# Editing a nanobody against a Flavobacterium lipoprotein

Target, a Flavobacterium lipoprotein: MIDKIKTLINCVLLITLFSSCNNGILQDSEIKEAKVIIVKSGDKNLYASLCIYYYEKGEYESTLPYSLVMAYKYNDRDAYYNIYRTMIQINNGGEFNYETIKKLDKTSKEFALQNLIKSANLGCNSAKNELEKYHLEGTLKK

Starting nanobody, numbered sequentially along its chain: DVQLQASGGGSVQAGGSLRLSCVASQNILSFRSMGWYRQVPGSQRERVALIVKDIIFYAGSVEGRFTISRDNAKNSIYLQMNNLKPEDSAVYYCRAFSSETYWGQGTQVTVSS

Predicted complex (target, then binder):
């Protein structure tokens, strides 16, 4: 009996958290569980909600661990672009400008561009548009 | 005291298009985010499209069909909805966020088969 009640309580808690995350507005109390679900399942909608939560707080860099998980464990198209964008922002006082790539050391530059290229190859329009800036400038020509 | 006025809803056949507008009572550059949510009776509101600073998010079910945009001179955001499906029928709400969340009254979108 106690085990059945515990199972029912856990199911209700999961349904409640899932419903809150579905509306796309995460509350502070939901962040810890949202992170667990993202890492364990690669939930794309919940990942987007977590990114919005941090962006609305001005804490863009806090998204990076979850973008890395979503990209490299779950092959999420948009997460690859978000890694690139965050690396640019970190090295430019939070501002997003493709010219910042010149400020990055060789390893960081290669990793940032690798993620941008991967996202574009998976069909991300933001990544394609961003990559085109480099092609027009001639930075990424072979 | 933020006011958000949403408009542009209506009835269309499947495959049709609509354009929603949301006008804010103040400069929209003062918000950290603005966007659109929708609600079917008996369900929670769900995110449709959101602009956070210069980053745009779309729900997977609308990606490629809907486009959010912003006109700073008119203190407005828009949602261009193409290739509408019966599943898109809902009340659409404009949302803005700065230190707190503000909601518009909503505009009904109805898509017939």

All structures and binding effects here are computed, not measured.

## Mutant 1: L to S at position 29, I to R at position 55

Problem: Binder L29 (CDR1) makes no lasting contact, while I55 (CDR2) rests against target Y55 and R85. How does the mutant compare with the start?

Solution: Predicted affinity increases, making this the running best. Binder R55 keeps that packing and hydrogen-bonds to target Y55 and N82, which probably outweighs repulsion from target R85. Binder S29 remains out of contact.

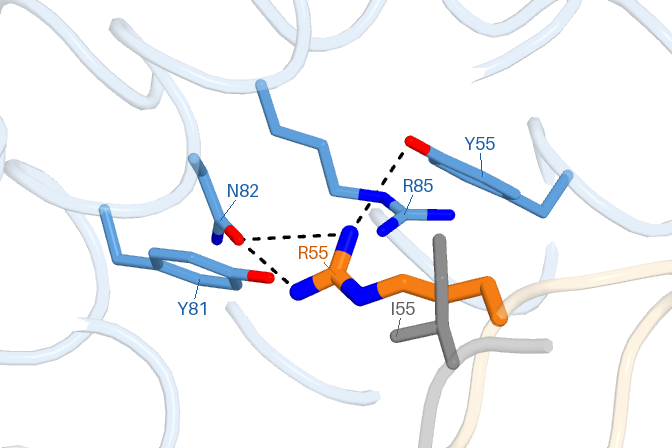
I to R at position 55 near target Y55, N82 and R85, with the old side chain gray, the new orange and target residues blue. In every panel, a dashed line is a polar contact in that particular model; the text follows the consensus of the predictions, so the two can differ.

## Mutant 2: L to I at position 50, D to S at position 54, F to Y at position 57

Problem: In CDR2, L50 touches target I52, D54 pairs with target R85, and F57 lies against target C51, I52 and Y55. What do these edits do?

Solution: They are predicted to diminish binding, so mutant 1 stays. Binder I50 keeps its contact, and S54 trades the salt bridge for a hydrogen bond. Target Y55 loses both the ring's packing and its bond to binder R55, a plausible cause.

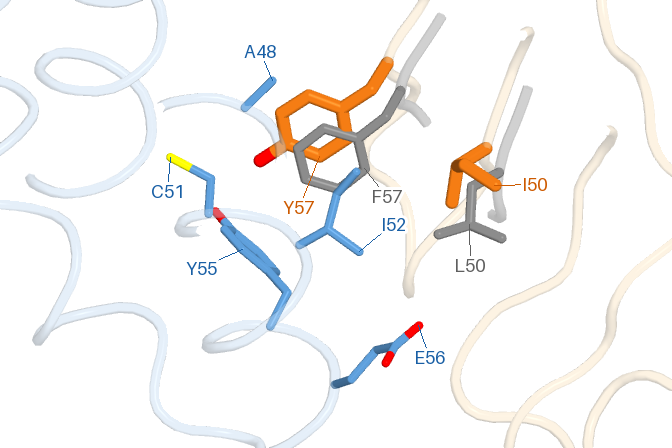
F to Y at position 57 and L to I at position 50, near target C51, I52 and Y55.

## Mutant 3: R to I at position 32, D to N at position 54, F to I at position 57

Problem: Binder R32 (CDR1) hydrogen-bonds to the backbone of target E56, D54 pairs with target R85, and F57 covers target C51, I52 and Y55. How do uncharged, nonaromatic replacements fare?

Solution: Predicted affinity decreases. Binder I32 merely packs on target E56, N54 disengages, and I57 reaches only target Y55. The smaller hydrophobic footprint may be responsible.

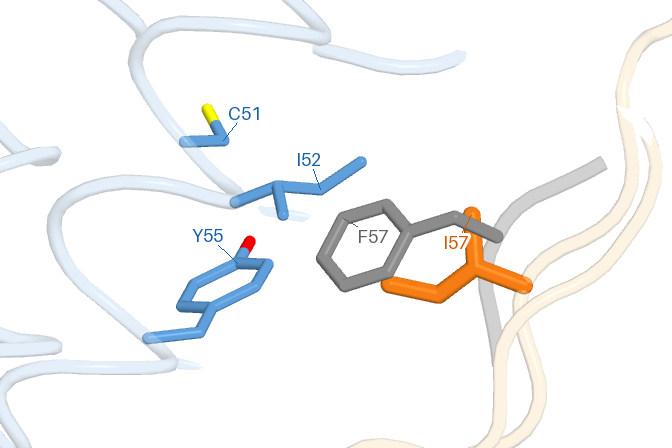
F to I at position 57, near target C51, I52 and Y55.

## Mutant 4: F to M at position 57, R to F at position 95

Problem: Binder F57 sits on the target's helical C51, I52 and Y55. Binder R95 (CDR3) touches target I25 and forms a salt bridge with E56. What follows?

Solution: The pair is computed to be strongly unfavorable. Binder M57 misses target C51. Binder F95 loses the bridge and retains target I25, but may displace framework Y37 and W103, which both leave that residue.

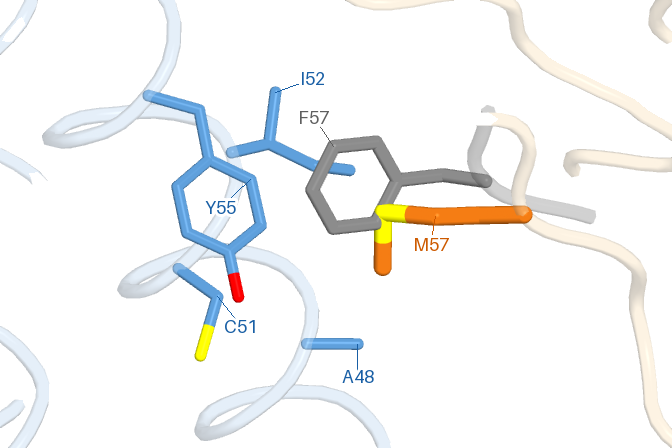
F to M at position 57, near target C51, I52 and Y55.

## Mutant 5: S to V at position 33, V to I at position 52, D to T at position 54, R to L at position 95

Problem: Binder S33 (CDR1) hydrogen-bonds to target E56, and V52 (CDR2) touches target Y55 and E56. Binder D54 and R95 bridge to target R85 and E56, respectively. What does a less polar surface do?

Solution: Predicted affinity decreases sharply, and no reliable complex emerges. Stripping two polar partners from target E56 could contribute, though no edit can be singled out.

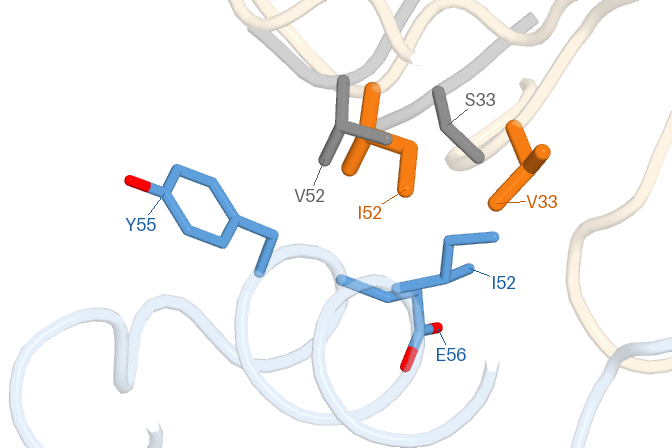
V to I at position 52 and S to V at position 33, near target I52, Y55 and E56.

## Mutant 6: V to I at position 52, D to H at position 54, F to K at position 97, E to R at position 100

Problem: Binder V52 touches target Y55 and E56, and D54 pairs with target R85. In CDR3, F97 rests on target E56 while E100 is free. What does a more positive surface do?

Solution: The set is predicted to boost binding and becomes the running best. Binder I52 additionally reaches target I52, and K97 places a positive charge against target E56; either may help. Binder H54 and R100 make no lasting contact, so the bridge to target R85 appears dispensable.

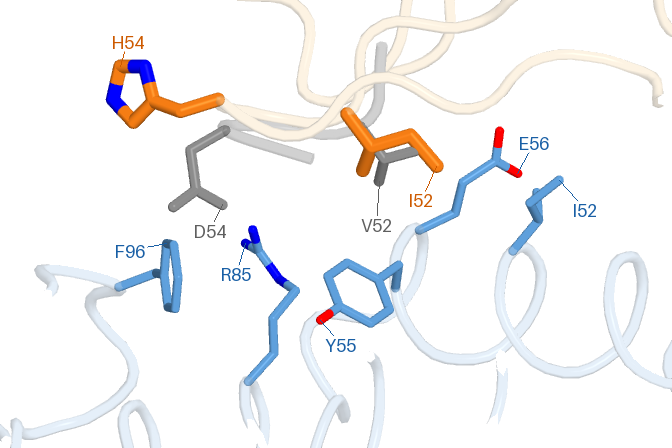
V to I at position 52 and D to H at position 54, near target I52, Y55, E56 and R85.

## Mutant 7: S to N at position 33, R to Y at position 55, F to Y at position 57, R to E at position 95

Problem: Binder S33 and R95 engage target E56, R55 bonds to target Y55 and N82, and F57 covers target I52 and Y55. How does this mutant compare?

Solution: It is computed to be highly unfavorable, and mutant 6 stays. The pose shifts. Binder N33 still bonds to target E56, but binder Y55 forms no hydrogen bonds, Y57 only grazes the target, and E95 disengages, perhaps repelled by target E56.

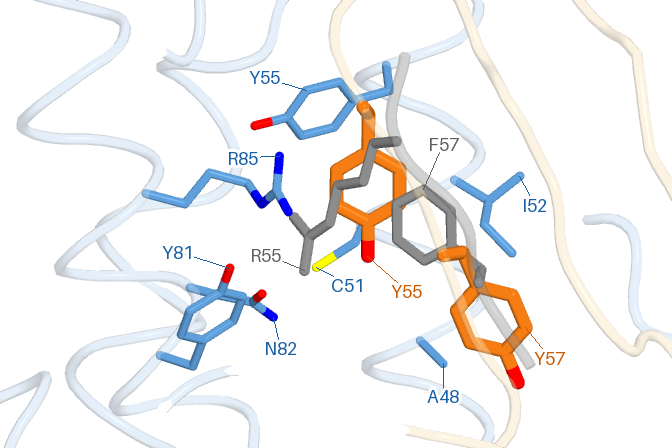
R to Y at position 55 and F to Y at position 57, near target I52, Y55, N82 and R85.

## Mutant 8: R to I at position 32, S to D at position 33, L to E at position 50, F to H at position 57

Problem: Binder R32 bonds to the backbone of target Y55 and E56, and S33 also bonds to E56. Binder L50 and F57 share target I52. What happens here?

Solution: Predicted affinity decreases steeply, with no trustworthy pose. The acids are suspects: binder D33 would face acidic target E56, and E50 hydrophobic target I52.

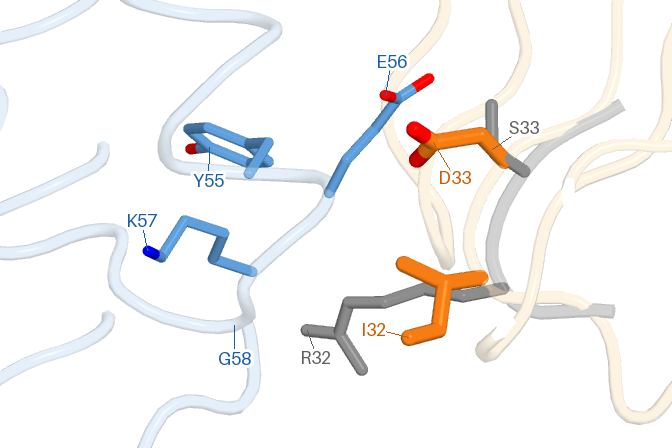
R to I at position 32 and S to D at position 33, overlaid on the earlier pose near target Y55 and E56.

## Mutant 9: R to K at position 32, S to R at position 33, F to T at position 57

Problem: Binder R32 and S33 hydrogen-bond to target E56, while F57 covers target I52 and Y55. What is the effect?

Solution: The edits are predicted to diminish binding greatly, leaving the placement uncertain. Binder T57 is probably too small to replace the ring, and R33 may be too bulky despite its complementary charge.

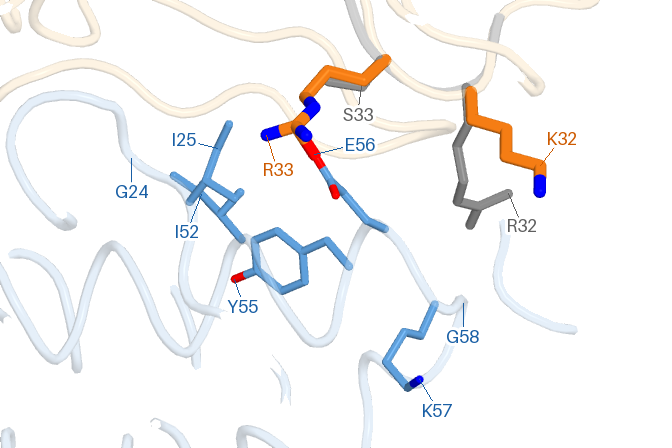
S to R at position 33 and R to K at position 32, near target Y55 and E56.

## Mutant 10: H to K at position 54, R to I at position 95, T to V at position 101

Problem: Binder R95 forms a salt bridge with target E56, while H54 and T101 (CDR3) have no lasting partners. Which way does the prediction move?

Solution: The trio is computed to be favorable and becomes the running best. Binder K54 grazes target E95, while I95 and V101 brush target I25. Framework Q44, R45 and E63 gain contacts with target S20, N23 and N125, respectively. This wider footprint may offset losing the bridge and binder R32's backbone bonds.

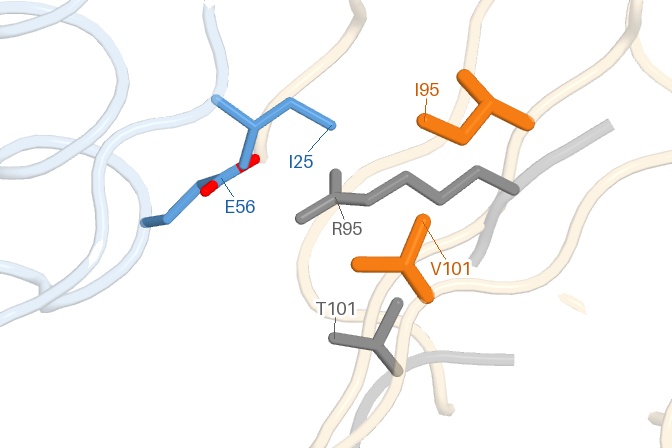
R to I at position 95 and T to V at position 101, near target I25 and E56.

## Mutant 11: L to F at position 50, R to I at position 55, F to P at position 57, I to V at position 95

Problem: Binder L50 and F57 share target I52, R55 bonds to target Y55 and N82, and I95 brushes target I25. How do other hydrophobic shapes fare?

Solution: Predicted affinity decreases markedly, so mutant 10 stays. Binder F50 and V95 disengage, I55 and P57 touch only target Y55, and framework E63 loses its bridge to target R77. Hydrophobicity apparently cannot substitute for fit.

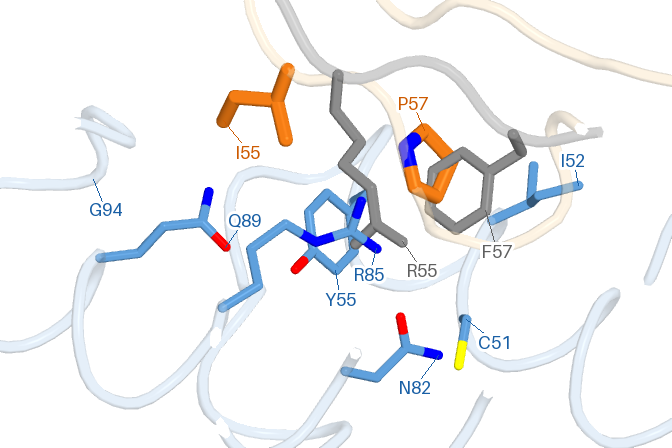
R to I at position 55 and F to P at position 57, near target I52, Y55 and N82.

## Mutant 12: F to Q at position 57, V to A at position 101

Problem: Binder F57 covers target C51, I52 and Y55, and V101 lightly touches target I25. What do these two edits do?

Solution: They are predicted to diminish binding substantially. Binder Q57 only skims target I52 and Y55, A101 loses contact, and R55 switches from target N82 to Q89. Since valine contributed little contact, the missing ring is the likelier cause.

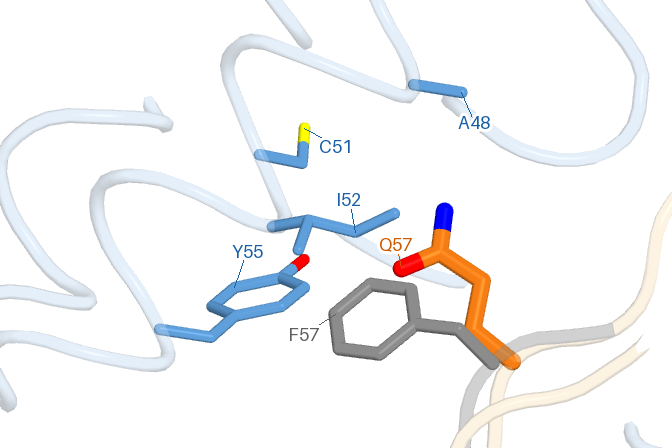
F to Q at position 57, near target C51, I52 and Y55.

## Mutant 13: I to H at position 52, K to Y at position 54, V to I at position 101

Problem: Binder I52 packs against target I52, Y55 and E56. Binder K54 and V101 graze target E95 and I25, respectively. What do larger side chains bring?

Solution: The result is computed to be very unfavorable. Binder H52 bonds to target Y55's backbone, Y54 gains packing around target E95, and I101 settles on target I25. Those gains don't explain the outcome, though H52 leaves target I52 and binder R55 loses its bond to target Y55.

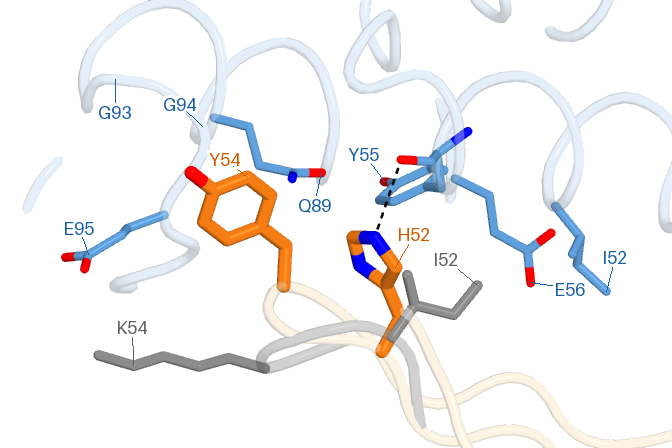
K to Y at position 54 and I to H at position 52, near target I52, Y55 and E95.

## Mutant 14: R to W at position 55, F to I at position 57, K to D at position 97

Problem: Binder R55 and F57 both engage target Y55, and K97 now forms a salt bridge with target E56. What follows?

Solution: Predicted affinity decreases drastically, and no dependable pose is found. Binder D97 would likely repel target E56, while the other edits remove arginine's bonds and phenylalanine's ring.

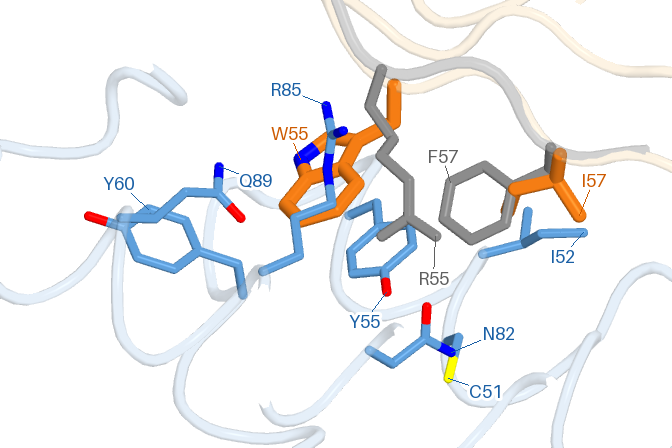
R to W at position 55 and F to I at position 57, near target I52, Y55 and N82.

## Mutant 15: K to D at position 54, R to I at position 55, I to R at position 95, S to R at position 99

Problem: Binder K54 and I95 graze target E95 and I25, R55 bonds to target Y55 and N82, and S99 (CDR3) is free. With three starting residues restored, what happens?

Solution: The mutant is computed to be strongly unfavorable. Binder D54 and R95 regain their bridges to target R85 and E56, and R99 stays free. Losing binder R55's hydrogen bonds, plus framework bonds to target N23 and N125, seems to matter more.

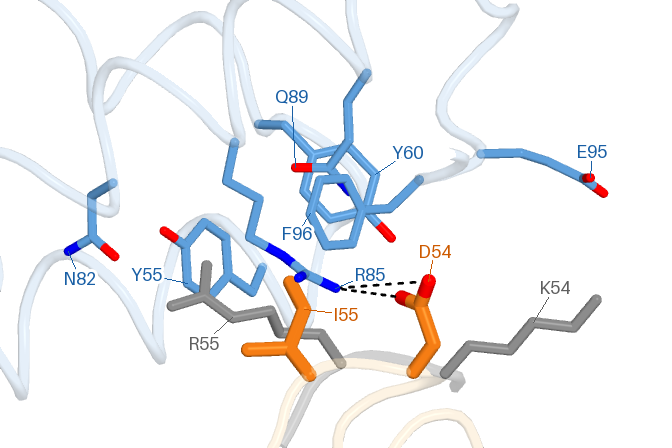
R to I at position 55 and K to D at position 54, near target Y55, N82 and R85.

## Mutant 16: R to Y at position 32, S to R at position 33, K to R at position 54

Problem: Binder S33 hydrogen-bonds to target E56, which R32 only brushes, and K54 grazes target E95. How does this combination fare?

Solution: Predicted affinity decreases considerably. Binder Y32 packs on target E56 and R33 bridges to it, while R54 behaves like lysine. Crowding may be the cost, since binder K97 loses its packing on that glutamate.

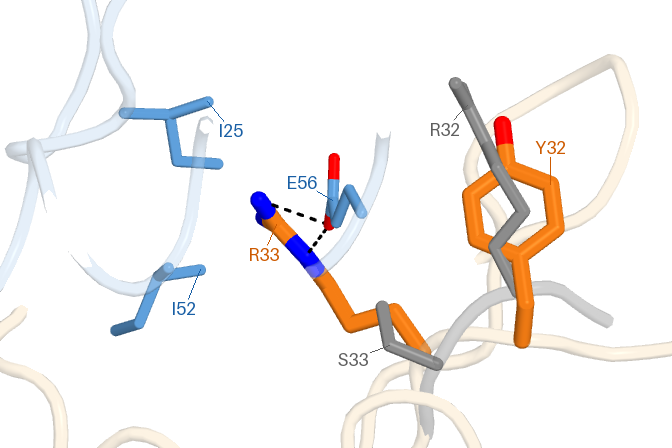
S to R at position 33 and R to Y at position 32, near target E56.

## Mutant 17: K to D at position 54, R to I at position 55, K to H at position 97, S to G at position 98

Problem: Binder K54 grazes target E95, R55 bonds to target Y55 and N82, K97 bridges to target E56, and S98 (CDR3) is free. What is the effect?

Solution: The edits are predicted to diminish binding. Binder D54 still grazes target E95 and G98 stays free. Binder H97 offers a hydrogen bond in place of the bridge, and I55 merely packs on target Y55; both probably weaken the polar anchoring.

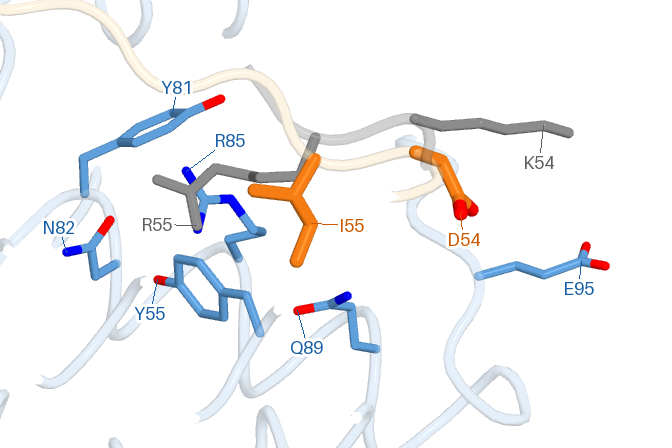
R to I at position 55 and K to D at position 54, near target Y55, N82 and E95.

## Mutant 18: S to N at position 33, F to V at position 57, K to F at position 97, V to F at position 101

Problem: Binder S33 and K97 hold target E56, F57 covers target C51, I52 and Y55, and V101 brushes target I25. What does moving the aromatic rings do?

Solution: It is computed to be highly unfavorable, with no credible pose. A smaller side chain at binder position 57 and the lost charge opposite target E56 are plausible contributors.

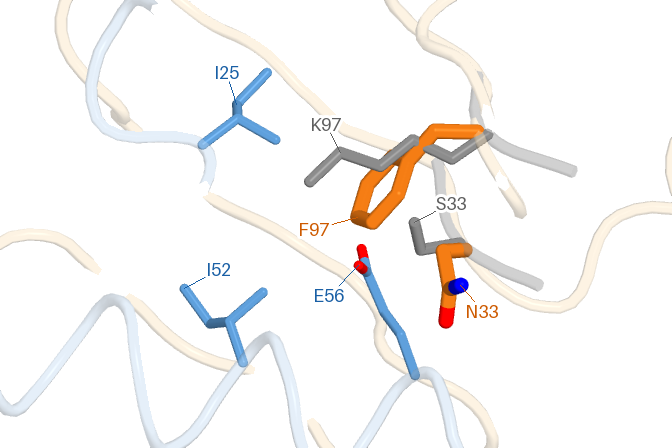
K to F at position 97 and S to N at position 33, overlaid on the earlier pose near target E56.

## The resulting design and what this target wants

Mutant 10, which also carries the edits of mutants 1 and 6, is the overall best, with a confidently modelled interface and predicted affinity far above the start.

Final sequence: DVQLQASGGGSVQAGGSLRLSCVASQNISSFRSMGWYRQVPGSQRERVALIIKKRIFYAGSVEGRFTISRDNAKNSIYLQMNNLKPEDSAVYYCIAKSSRVYWGQGTQVTVSS

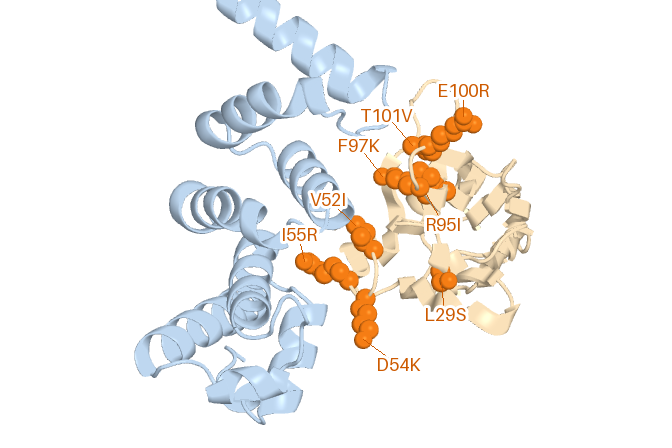
The whole final complex, with the target pale blue, the binder pale orange and side chains that differ from the start as orange spheres.

The predictions favor hydrophobic cover for the target helix bearing C51, I52 and Y55, supplied by binder L50, I52 and especially F57. Every mutant replacing that phenylalanine fares worse, although none changes it alone. Beside it, they favor arginine at binder position 55, long enough to pack while hydrogen-bonding to target Y55 and N82.

At target E56, they favor a small hydrogen-bonding serine at binder position 33 and a positive lysine at 97. Modest aliphatic side chains at binder positions 95 and 101 suit target I25. The framework completes the interface: Y37 meets target I25, Q44 and R45 meet target N23, and E63 engages target R77, N125 and S126.

The predictions argue against acids facing target E56 or I52, larger residues at binder position 33, and adding salt bridges at the expense of these contacts. Because the edits come in groups, each preference remains an inference.